# Shaping a nanobody against a glutathione S-transferase

The target is a glutathione S-transferase from Methylobacteriaceae. The binder is a 118-residue nanobody that sits against a largely helical surface near the target's C-terminus.

Target sequence: MITVFHAPRTRSLRVLWMLEEMGLPYEVRLVDFPRHRSDAEFMRLNPAGSIPVLRDGDVVISESTAIIEYLVARYGPTSLAPQPSETAYPSYLQYFHFGEASLAGPMTVVAHCWFMGPEDQRENAGVEAARTIFRARLPAIQSRLEEHDYLAGSAFTAADVSVVYALGLGQALRAVETYAPVIQDYLARCRARPGFQRALLK

Starting nanobody: QVQLVETGGGLVQPGGSLKLSCAASGSSISRYFMGWYRQAPGKQRELVATMTTSGSTESEDSVKGRFTISRDNAKNTVYLQMNSLKPEDTAVYYCNAIDVNDIFAEYWGQGTQVTVSS

The two are predicted to dock like this:
Amino acid sequence: MITVFHAPRTRSLRVLWMLEEMGLPYEVRLVDFPRHRSDAEFMRLNPAGSIPVLRDGDVVISESTAIIEYLVARYGPTSLAPQPSETAYPSYLQYFHFGEASLAGPMTVVAHCWFMGPEDQRENAGVEAARTIFRARLPAIQSRLEEHDYLAGSAFTAADVSVVYALGLGQALRAVETYAPVIQDYLARCRARPGFQRALLK
Amino acid sequence: QVQLVETGGGLVQPGGSLKLSCAASGSSISRYFMGWYRQAPGKQRELVATMTTSGSTESEDSVKGRFTISRDNAKNTVYLQMNSLKPEDTAVYYCNAIDVNDIFAEYWGQGTQVTVSS
């Protein structure tokens, strides 16, 4: 049985969405963000204190993108992850990592200041630097989507699962008020998927 | 900004039925992902049923086959049909809306009490 330790609208949304798209059965264990860091049981599962954590039998794994790779390797093959020999694979790989390393990473700084830090430090120069970094990286998404319906090409993949979440963070944390029309249309296409909508409401 | 008001709760005997309504105002429900949740005393709020924008529905395992979510866009209202009610269904029931364009913009109703007892 797959169990996901989940808090709404955290990176665990990527994992739930991937499970829905793969049609895998799972259970949700809700965690109390941010108070979960005071929960010794949770901290034993993931000493880094981050959400998500996935349990699958004896396997305990954190990091939303690592979890997705685990699911693909364990329960695949799936059209949601191109094989290394496929033409789409390099772009799939690049954008799968881009969503976390290039987009969500800077937004973690903003999220920390907003939800974990003192109220009078919710906005600061570091927060604005993180937003500037996020915005500077958007041309890579925009240019790709001007040529392709999805980030790996013509088909939806886990690269989109990774990036769509991060773009949601960018808007929520005020890095971007409104995305360019091609990105808005892309987000609408991805968020119209039944798997996304089921995952979002968990 | 949407405002949500749940109605239709009440006291019902085991095996009975209720239909909850969630009337929305200030914005169209078509702009939101909609769901029903419940919270029993001393428990975490839990998801009960969801509806996709295309009309597909799913009920959580604890209520599957007994509870059905639906909506009427013309009335701007979401419903929860609750059949074969059990004492463990006793809770405050909430509807929830998440903006399709900003998944961090979330709205809740005030809730309606459902009590199942003989």

Residues are numbered sequentially along each chain, without an antibody numbering scheme. The binding effects and structures described here may be plausible, but all are computed and none is measured.

The target's site mixes nonpolar residues (P194, F196, L200, L201) with polar Q197 and basic R9, R191, R198 and K202. The nanobody approaches with its three CDR loops and part of its framework. Each step edits the working design, the best nanobody so far, and is judged against it.

## The face over Q197 and L200

The first step, F33W, is predicted to reduce affinity sharply. In CDR1, the binder's F33 rests on target F196, Q197 and L200. With tryptophan there, no reliable bound arrangement emerges. The larger double ring may not fit, although no contacts are available to confirm this. F33 stays.

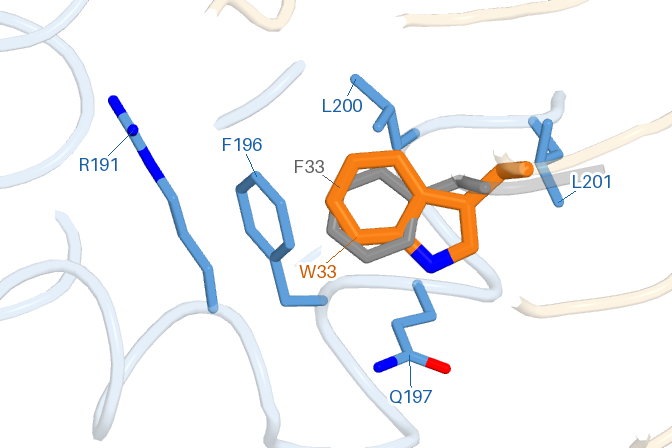
F33W beside target F196, Q197 and L200, with the old side chain gray, the new one orange and target residues blue. These views use one predicted model apiece and draw its polar contacts as dashes; only those that persist from model to model count as bonds in the text.

In the model, T52I+I98T appears to boost binding. In CDR2, I52 covers target P194 and Q197 as threonine did, but with a wholly nonpolar side chain. In CDR3, position 98 trades packing on target L200 and L201 for a hydrogen bond to target R9. The backbone of binder I103 also gains a hydrogen bond to R9, while binder F33 loses touch with target F196. Neither edit can take the credit alone, and both enter the working design.

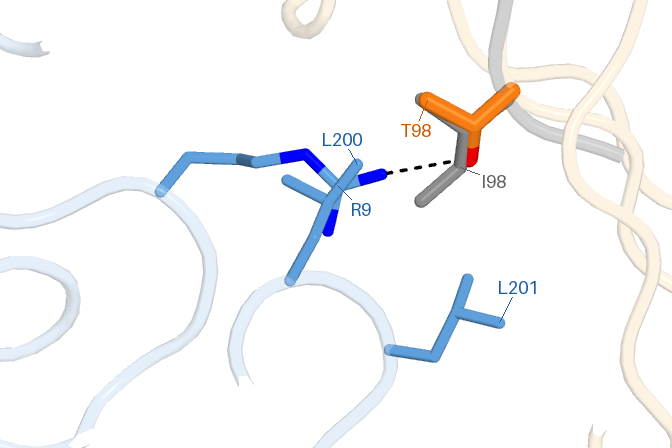
I98T with target R9, L200 and L201.

Relative to the working design, F33L seems to favor the modelled complex. Leucine lies against target Q197, L200 and L201, as phenylalanine does by this stage. Around it, binder V100 reaches target Q197, the N101 backbone hydrogen-bonds to target R191, and I103 exchanges R191 for target Y165. Binder L47 loses target L201, and F104 loses target G168. A smaller nonpolar side chain probably lets CDR3 settle more comfortably. F33L is carried forward.

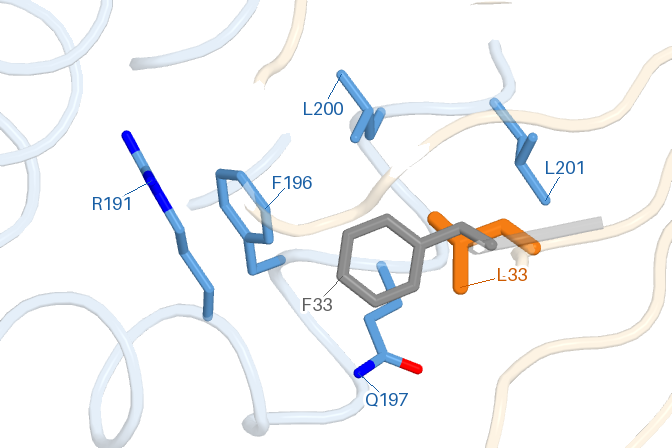
F33L with target Q197, L200 and L201.

## The flanks at A172 and P194

F104I is classed as neutral for predicted affinity. In CDR3, F104 spans target R9, L169 and A172, whereas isoleucine keeps only A172. Binder I103 also loses target Y165. These losses cost little, suggesting that the ring contributes less than its reach implies. The working design keeps F104.

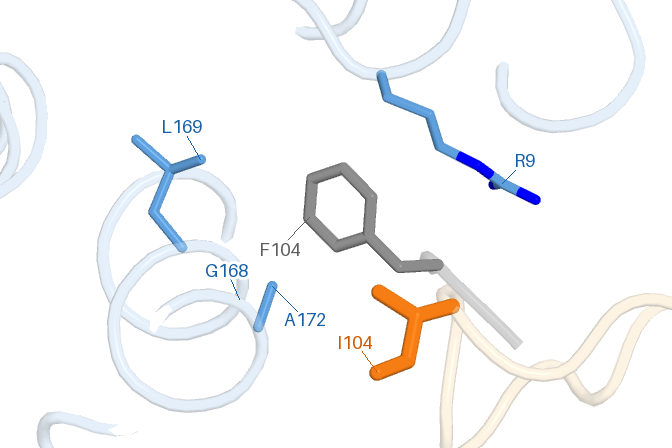
F104I with target R9, L169 and A172.

By the calculation, I52Y appears to be neutral. Tyrosine retains target P194 and Q197 and extends to R198. Binder Y37 and L47 gain packing on target L201, and V100 on target L200, but binder N101 loses its backbone hydrogen bond to target R191. The gains and the loss may cancel. I52 remains.

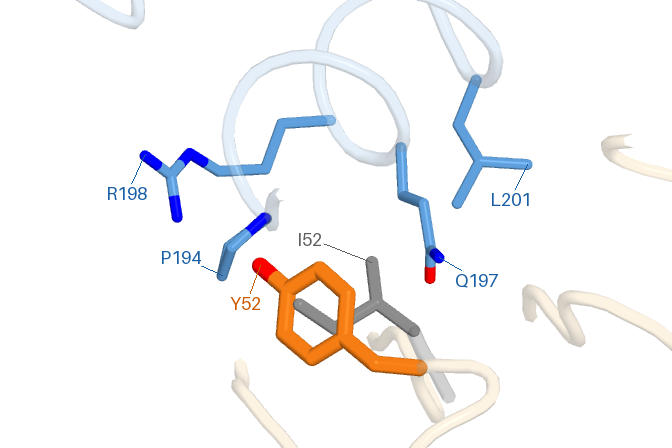
I52Y with target P194, Q197 and R198.

## Side chains facing L200

Compared with the working design, L33R+I103Y is predicted to disfavor complex formation strongly. Binder L33 normally packs on target Q197, L200 and L201. Binder I103 packs on target Y165, F196 and L200, with its backbone hydrogen-bonded to R9. The variant yields no dependable pose. A charge beside the leucines or a bulky ring in CDR3 could each be responsible, and both edits are dropped.

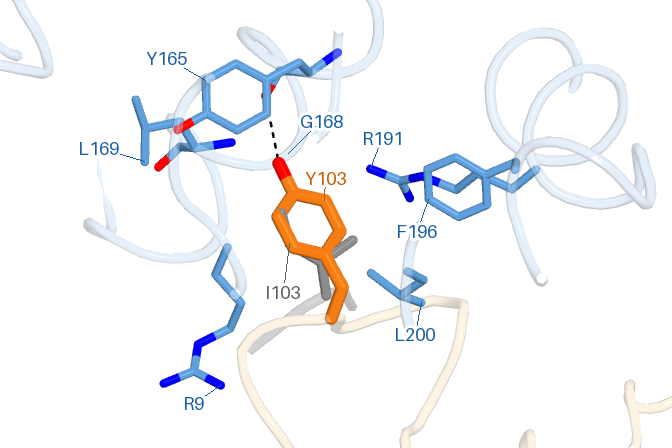
I103Y with target R9, Y165, F196 and L200.

T98N falls in the strongly affinity-reducing class, as computed. At this stage binder T98 simply packs on target L200. Asparagine keeps that contact and adds a hydrogen bond to target R9, so the contacts do not explain the decline. An extra hydrogen bond is no guarantee of a better design, and T98 stays.

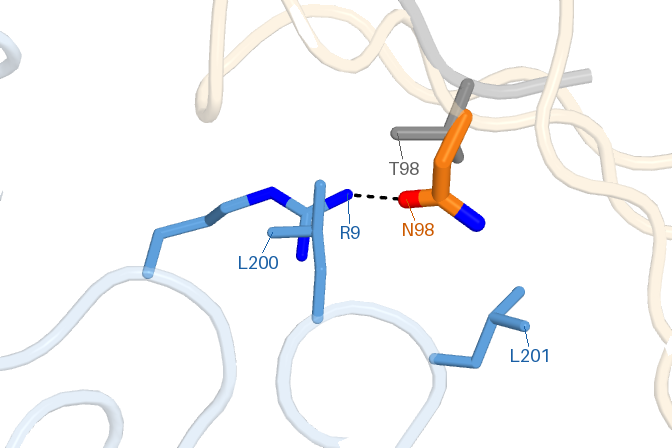
T98N with target R9 and L200.

In the prediction, L33Y appears to compromise binding severely. Tyrosine keeps target Q197, L200 and L201 and hydrogen-bonds to the backbone of target R191. However, much of the rearrangement that came with leucine reverses. Binder V100 leaves target Q197, I103 returns from target Y165 to R191, and L47 and F104 regain target L201 and G168. Together with the tryptophan and phenylalanine results, this suggests that the position has limited room. Leucine is retained.

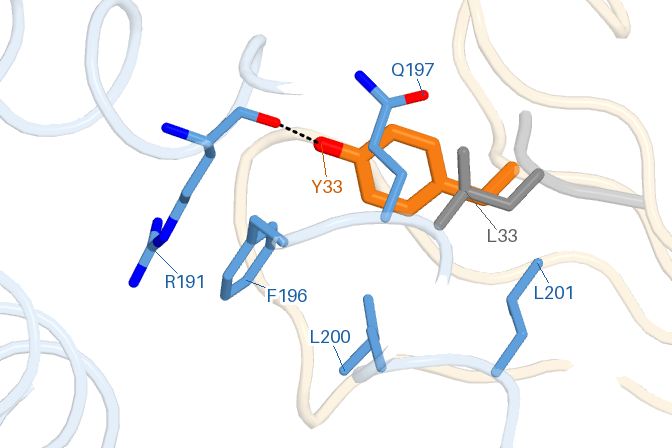
L33Y with target R191, Q197, L200 and L201.

Against the working design, T98L seems to disfavor the modelled complex strongly. Leucine keeps threonine's contact with target L200 and adds L201, which gives no obvious reason for the result. Shape may matter: threonine and the original isoleucine branch at the beta carbon, whereas leucine and asparagine branch one carbon further out. T98 is kept.

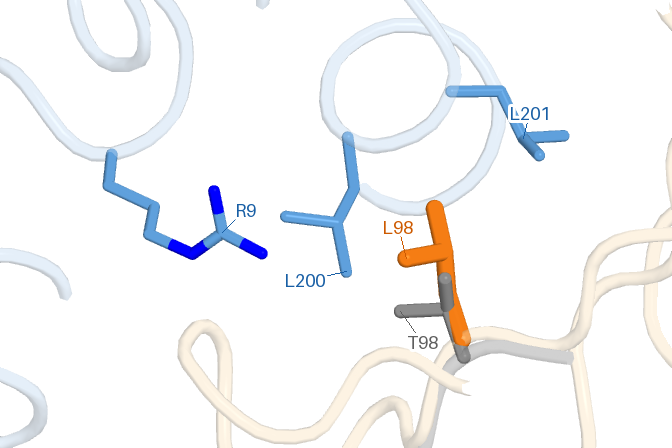
T98L with target L200 and L201.

## Along CDR3

The prediction for F104M is affinity-neutral. Flexible methionine still meets target R9 and A172 but gives up L169. Binder N101 loses its backbone hydrogen bond to target R191, and I103 loses target Y165. The position again seems tolerant, and the working design is unchanged.

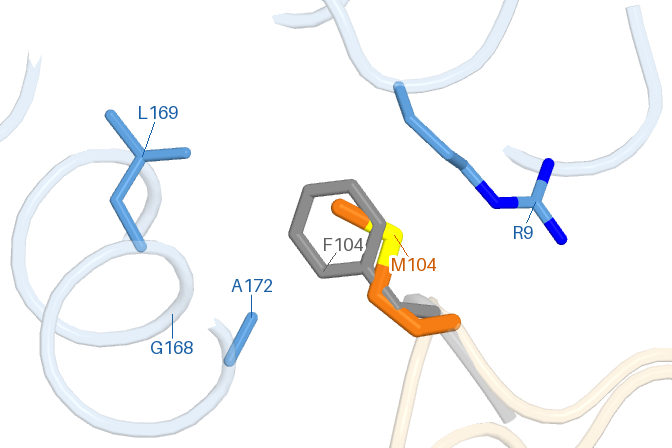
F104M with target R9, L169 and A172.

As modelled, L33R+V100D appears to compromise binding severely. Binder L33 lies on target Q197, L200 and L201, and V100 lies near target R191, F196 and Q197. With both replaced by charged residues, no trustworthy pose is found. Burying charge against this patch is probably costly. L33R is common to both unsuccessful pairs, but it is never tested alone and cannot be assigned the whole effect. Neither edit is kept.

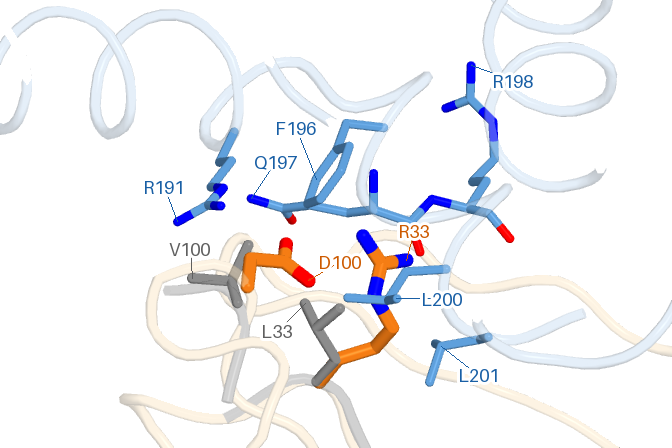
L33R+V100D laid onto the earlier design's pose, with target R191, F196, Q197, L200 and L201.

Relative to the working design, N101Y seems to leave predicted complex formation unaffected. Binder residue 101 hydrogen-bonds to target R191 through its backbone, and that bond survives the edit. The ring adds packing on target A188, while binder I103 loses target Y165. With no net benefit, N101 stays.

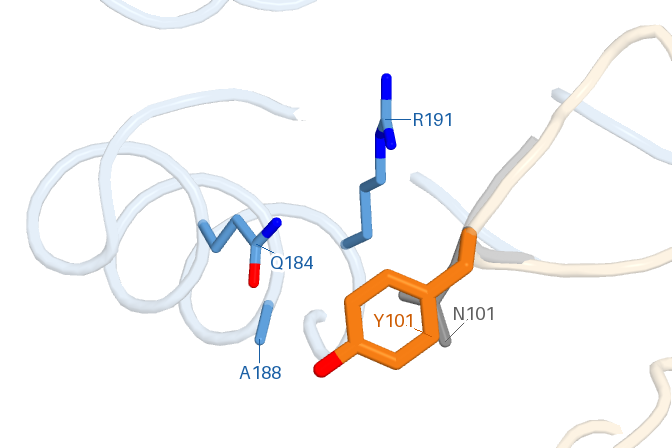
N101Y with target A188 and R191.

F104A is also classed as neutral in computed affinity. Alanine only grazes target R9 and A172 and no longer reaches L169, and binder I103 again loses target Y165. Removing the whole ring to so little effect is good evidence that this side chain is not an anchor. F104 nevertheless remains, since alanine offers no gain.

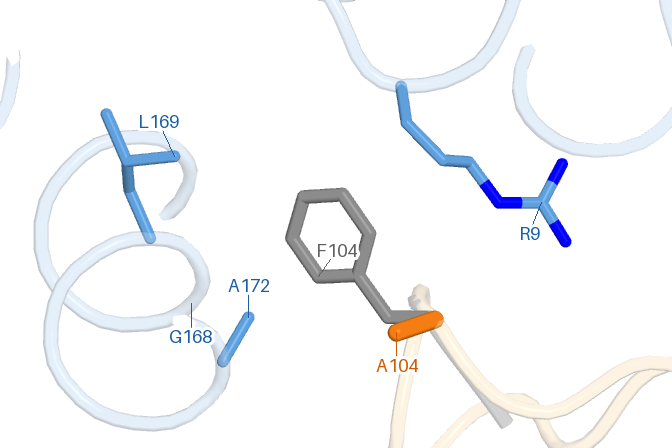
F104A with target R9, L169 and A172.

## Beside P194 and L201

According to the model, I52F appears to boost binding. Phenylalanine keeps isoleucine's contacts with target P194 and Q197 and adds R198. Binder Y37 and L47 gain packing on target L201, and V100 on target L200. Tyrosine brought the same gains, but this time the backbone hydrogen bond from binder N101 to target R191 survives. A flat ring plausibly suits the proline and the aliphatic stem of the arginine, while tyrosine's hydroxyl may offset that benefit. F52 joins the working design.

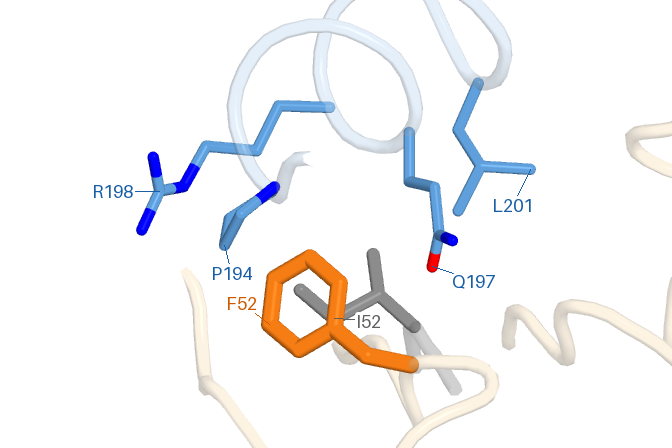
I52F with target P194, Q197 and R198.

Compared with this working design, G35N seems to disfavor the predicted complex. In CDR1, G35 only brushes target L201, and asparagine packs against it directly. In exchange, binder Y37 loses both its packing on L201 and its hydrogen bond to that residue's backbone, and binder L33 loses target L200. Glycine probably leaves space that L201 needs, so it is retained.

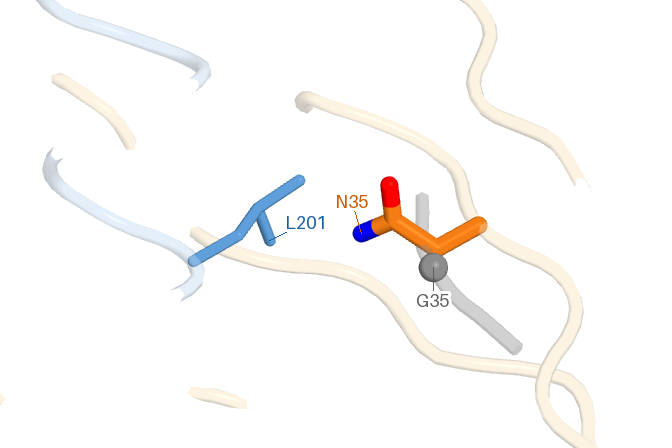
G35N with target L201.

## CDR3 between R9 and R191

F104L is predicted to be affinity-neutral. Leucine holds target R9 and A172 but misses L169, and binder I103 loses target Y165. This matches the other replacements at this position, and F104 stays.

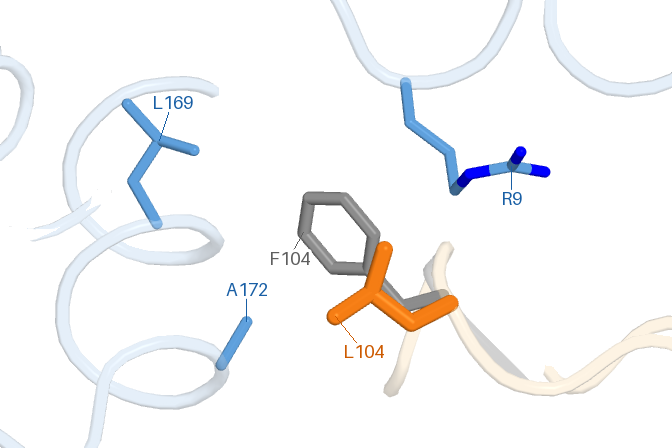
F104L with target R9, L169 and A172.

In the calculation, V100I appears to be neutral. Binder V100 now packs on target Q197 and L200. Isoleucine keeps both, and its extra carbon reaches target R191. The slightly larger side chain seems to fit without adding much, so valine remains.

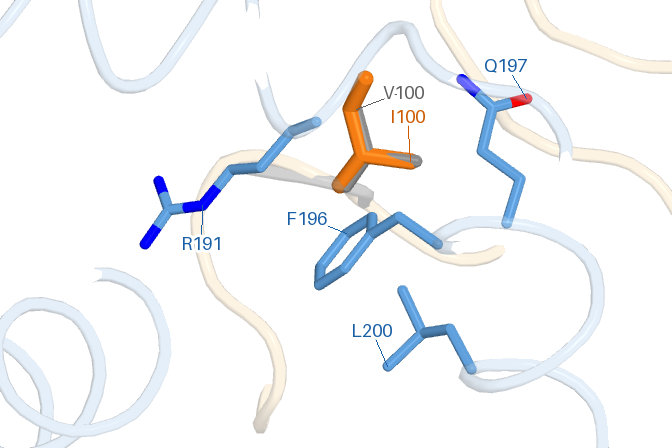
V100I with target R191, Q197 and L200.

Relative to the working design, M34I+N101Q seems to leave the modelled complex about as favorable as before. In CDR1, position 34 hardly meets target L201 as either methionine or isoleucine. Glutamine at 101 preserves the backbone hydrogen bond to target R191. The contacts are essentially unchanged, and neither edit is adopted.

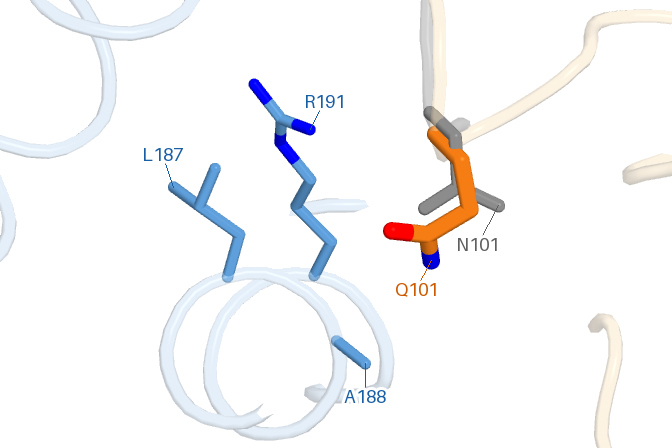
N101Q with target A188 and R191.

## The assembled interface

The best design is the one reached with I52F. It differs from the start by F33L+T52F+I98T, and it is predicted to bind far better, with a confidently modelled interface.

Final nanobody: QVQLVETGGGLVQPGGSLKLSCAASGSSISRYLMGWYRQAPGKQRELVATMFTSGSTESEDSVKGRFTISRDNAKNTVYLQMNSLKPEDTAVYYCNATDVNDIFAEYWGQGTQVTVSS

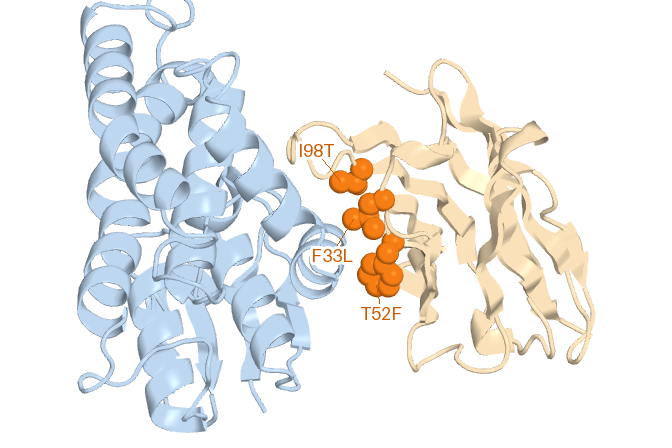
The whole final complex, with the target pale blue, the binder pale orange and the side chains that differ from the start as orange spheres.

## What this target wants

The predictions favor close, mostly nonpolar packing around target Q197, L200 and L201. Binder L33 touches all three, and leucine does better there than any aromatic residue tried. Binder Y37, L47 and T50 gather around L201, with glycine at 35 apparently leaving it room. Position 52 does best with phenylalanine, lying across target P194, Q197 and R198. In CDR3, the predictions favor threonine at 98 over leucine or asparagine, and accept valine or isoleucine at 100. Binder I103 completes the cover of target L200.

Polar contacts surround this core, although most are not tested by edits. Binder E58 and E106 form salt bridges with target R198 and R9, respectively. Binder T53 hydrogen-bonds to target Q197, and Y37 and Q44 to the backbones of target L201 and L30. The backbones of binder N101 and I103 engage target R191 and R9. Side-chain identity seems to matter little at 101 and 104 among the residues tried.

The predictions argue against tryptophan or tyrosine at 33, asparagine at 35, and leucine or asparagine at 98. They also disfavor arginine at 33 paired with tyrosine at 103 or aspartate at 100. Across this site, they favor side chains that fit while preserving their neighbors' contacts over those that merely add contacts of their own.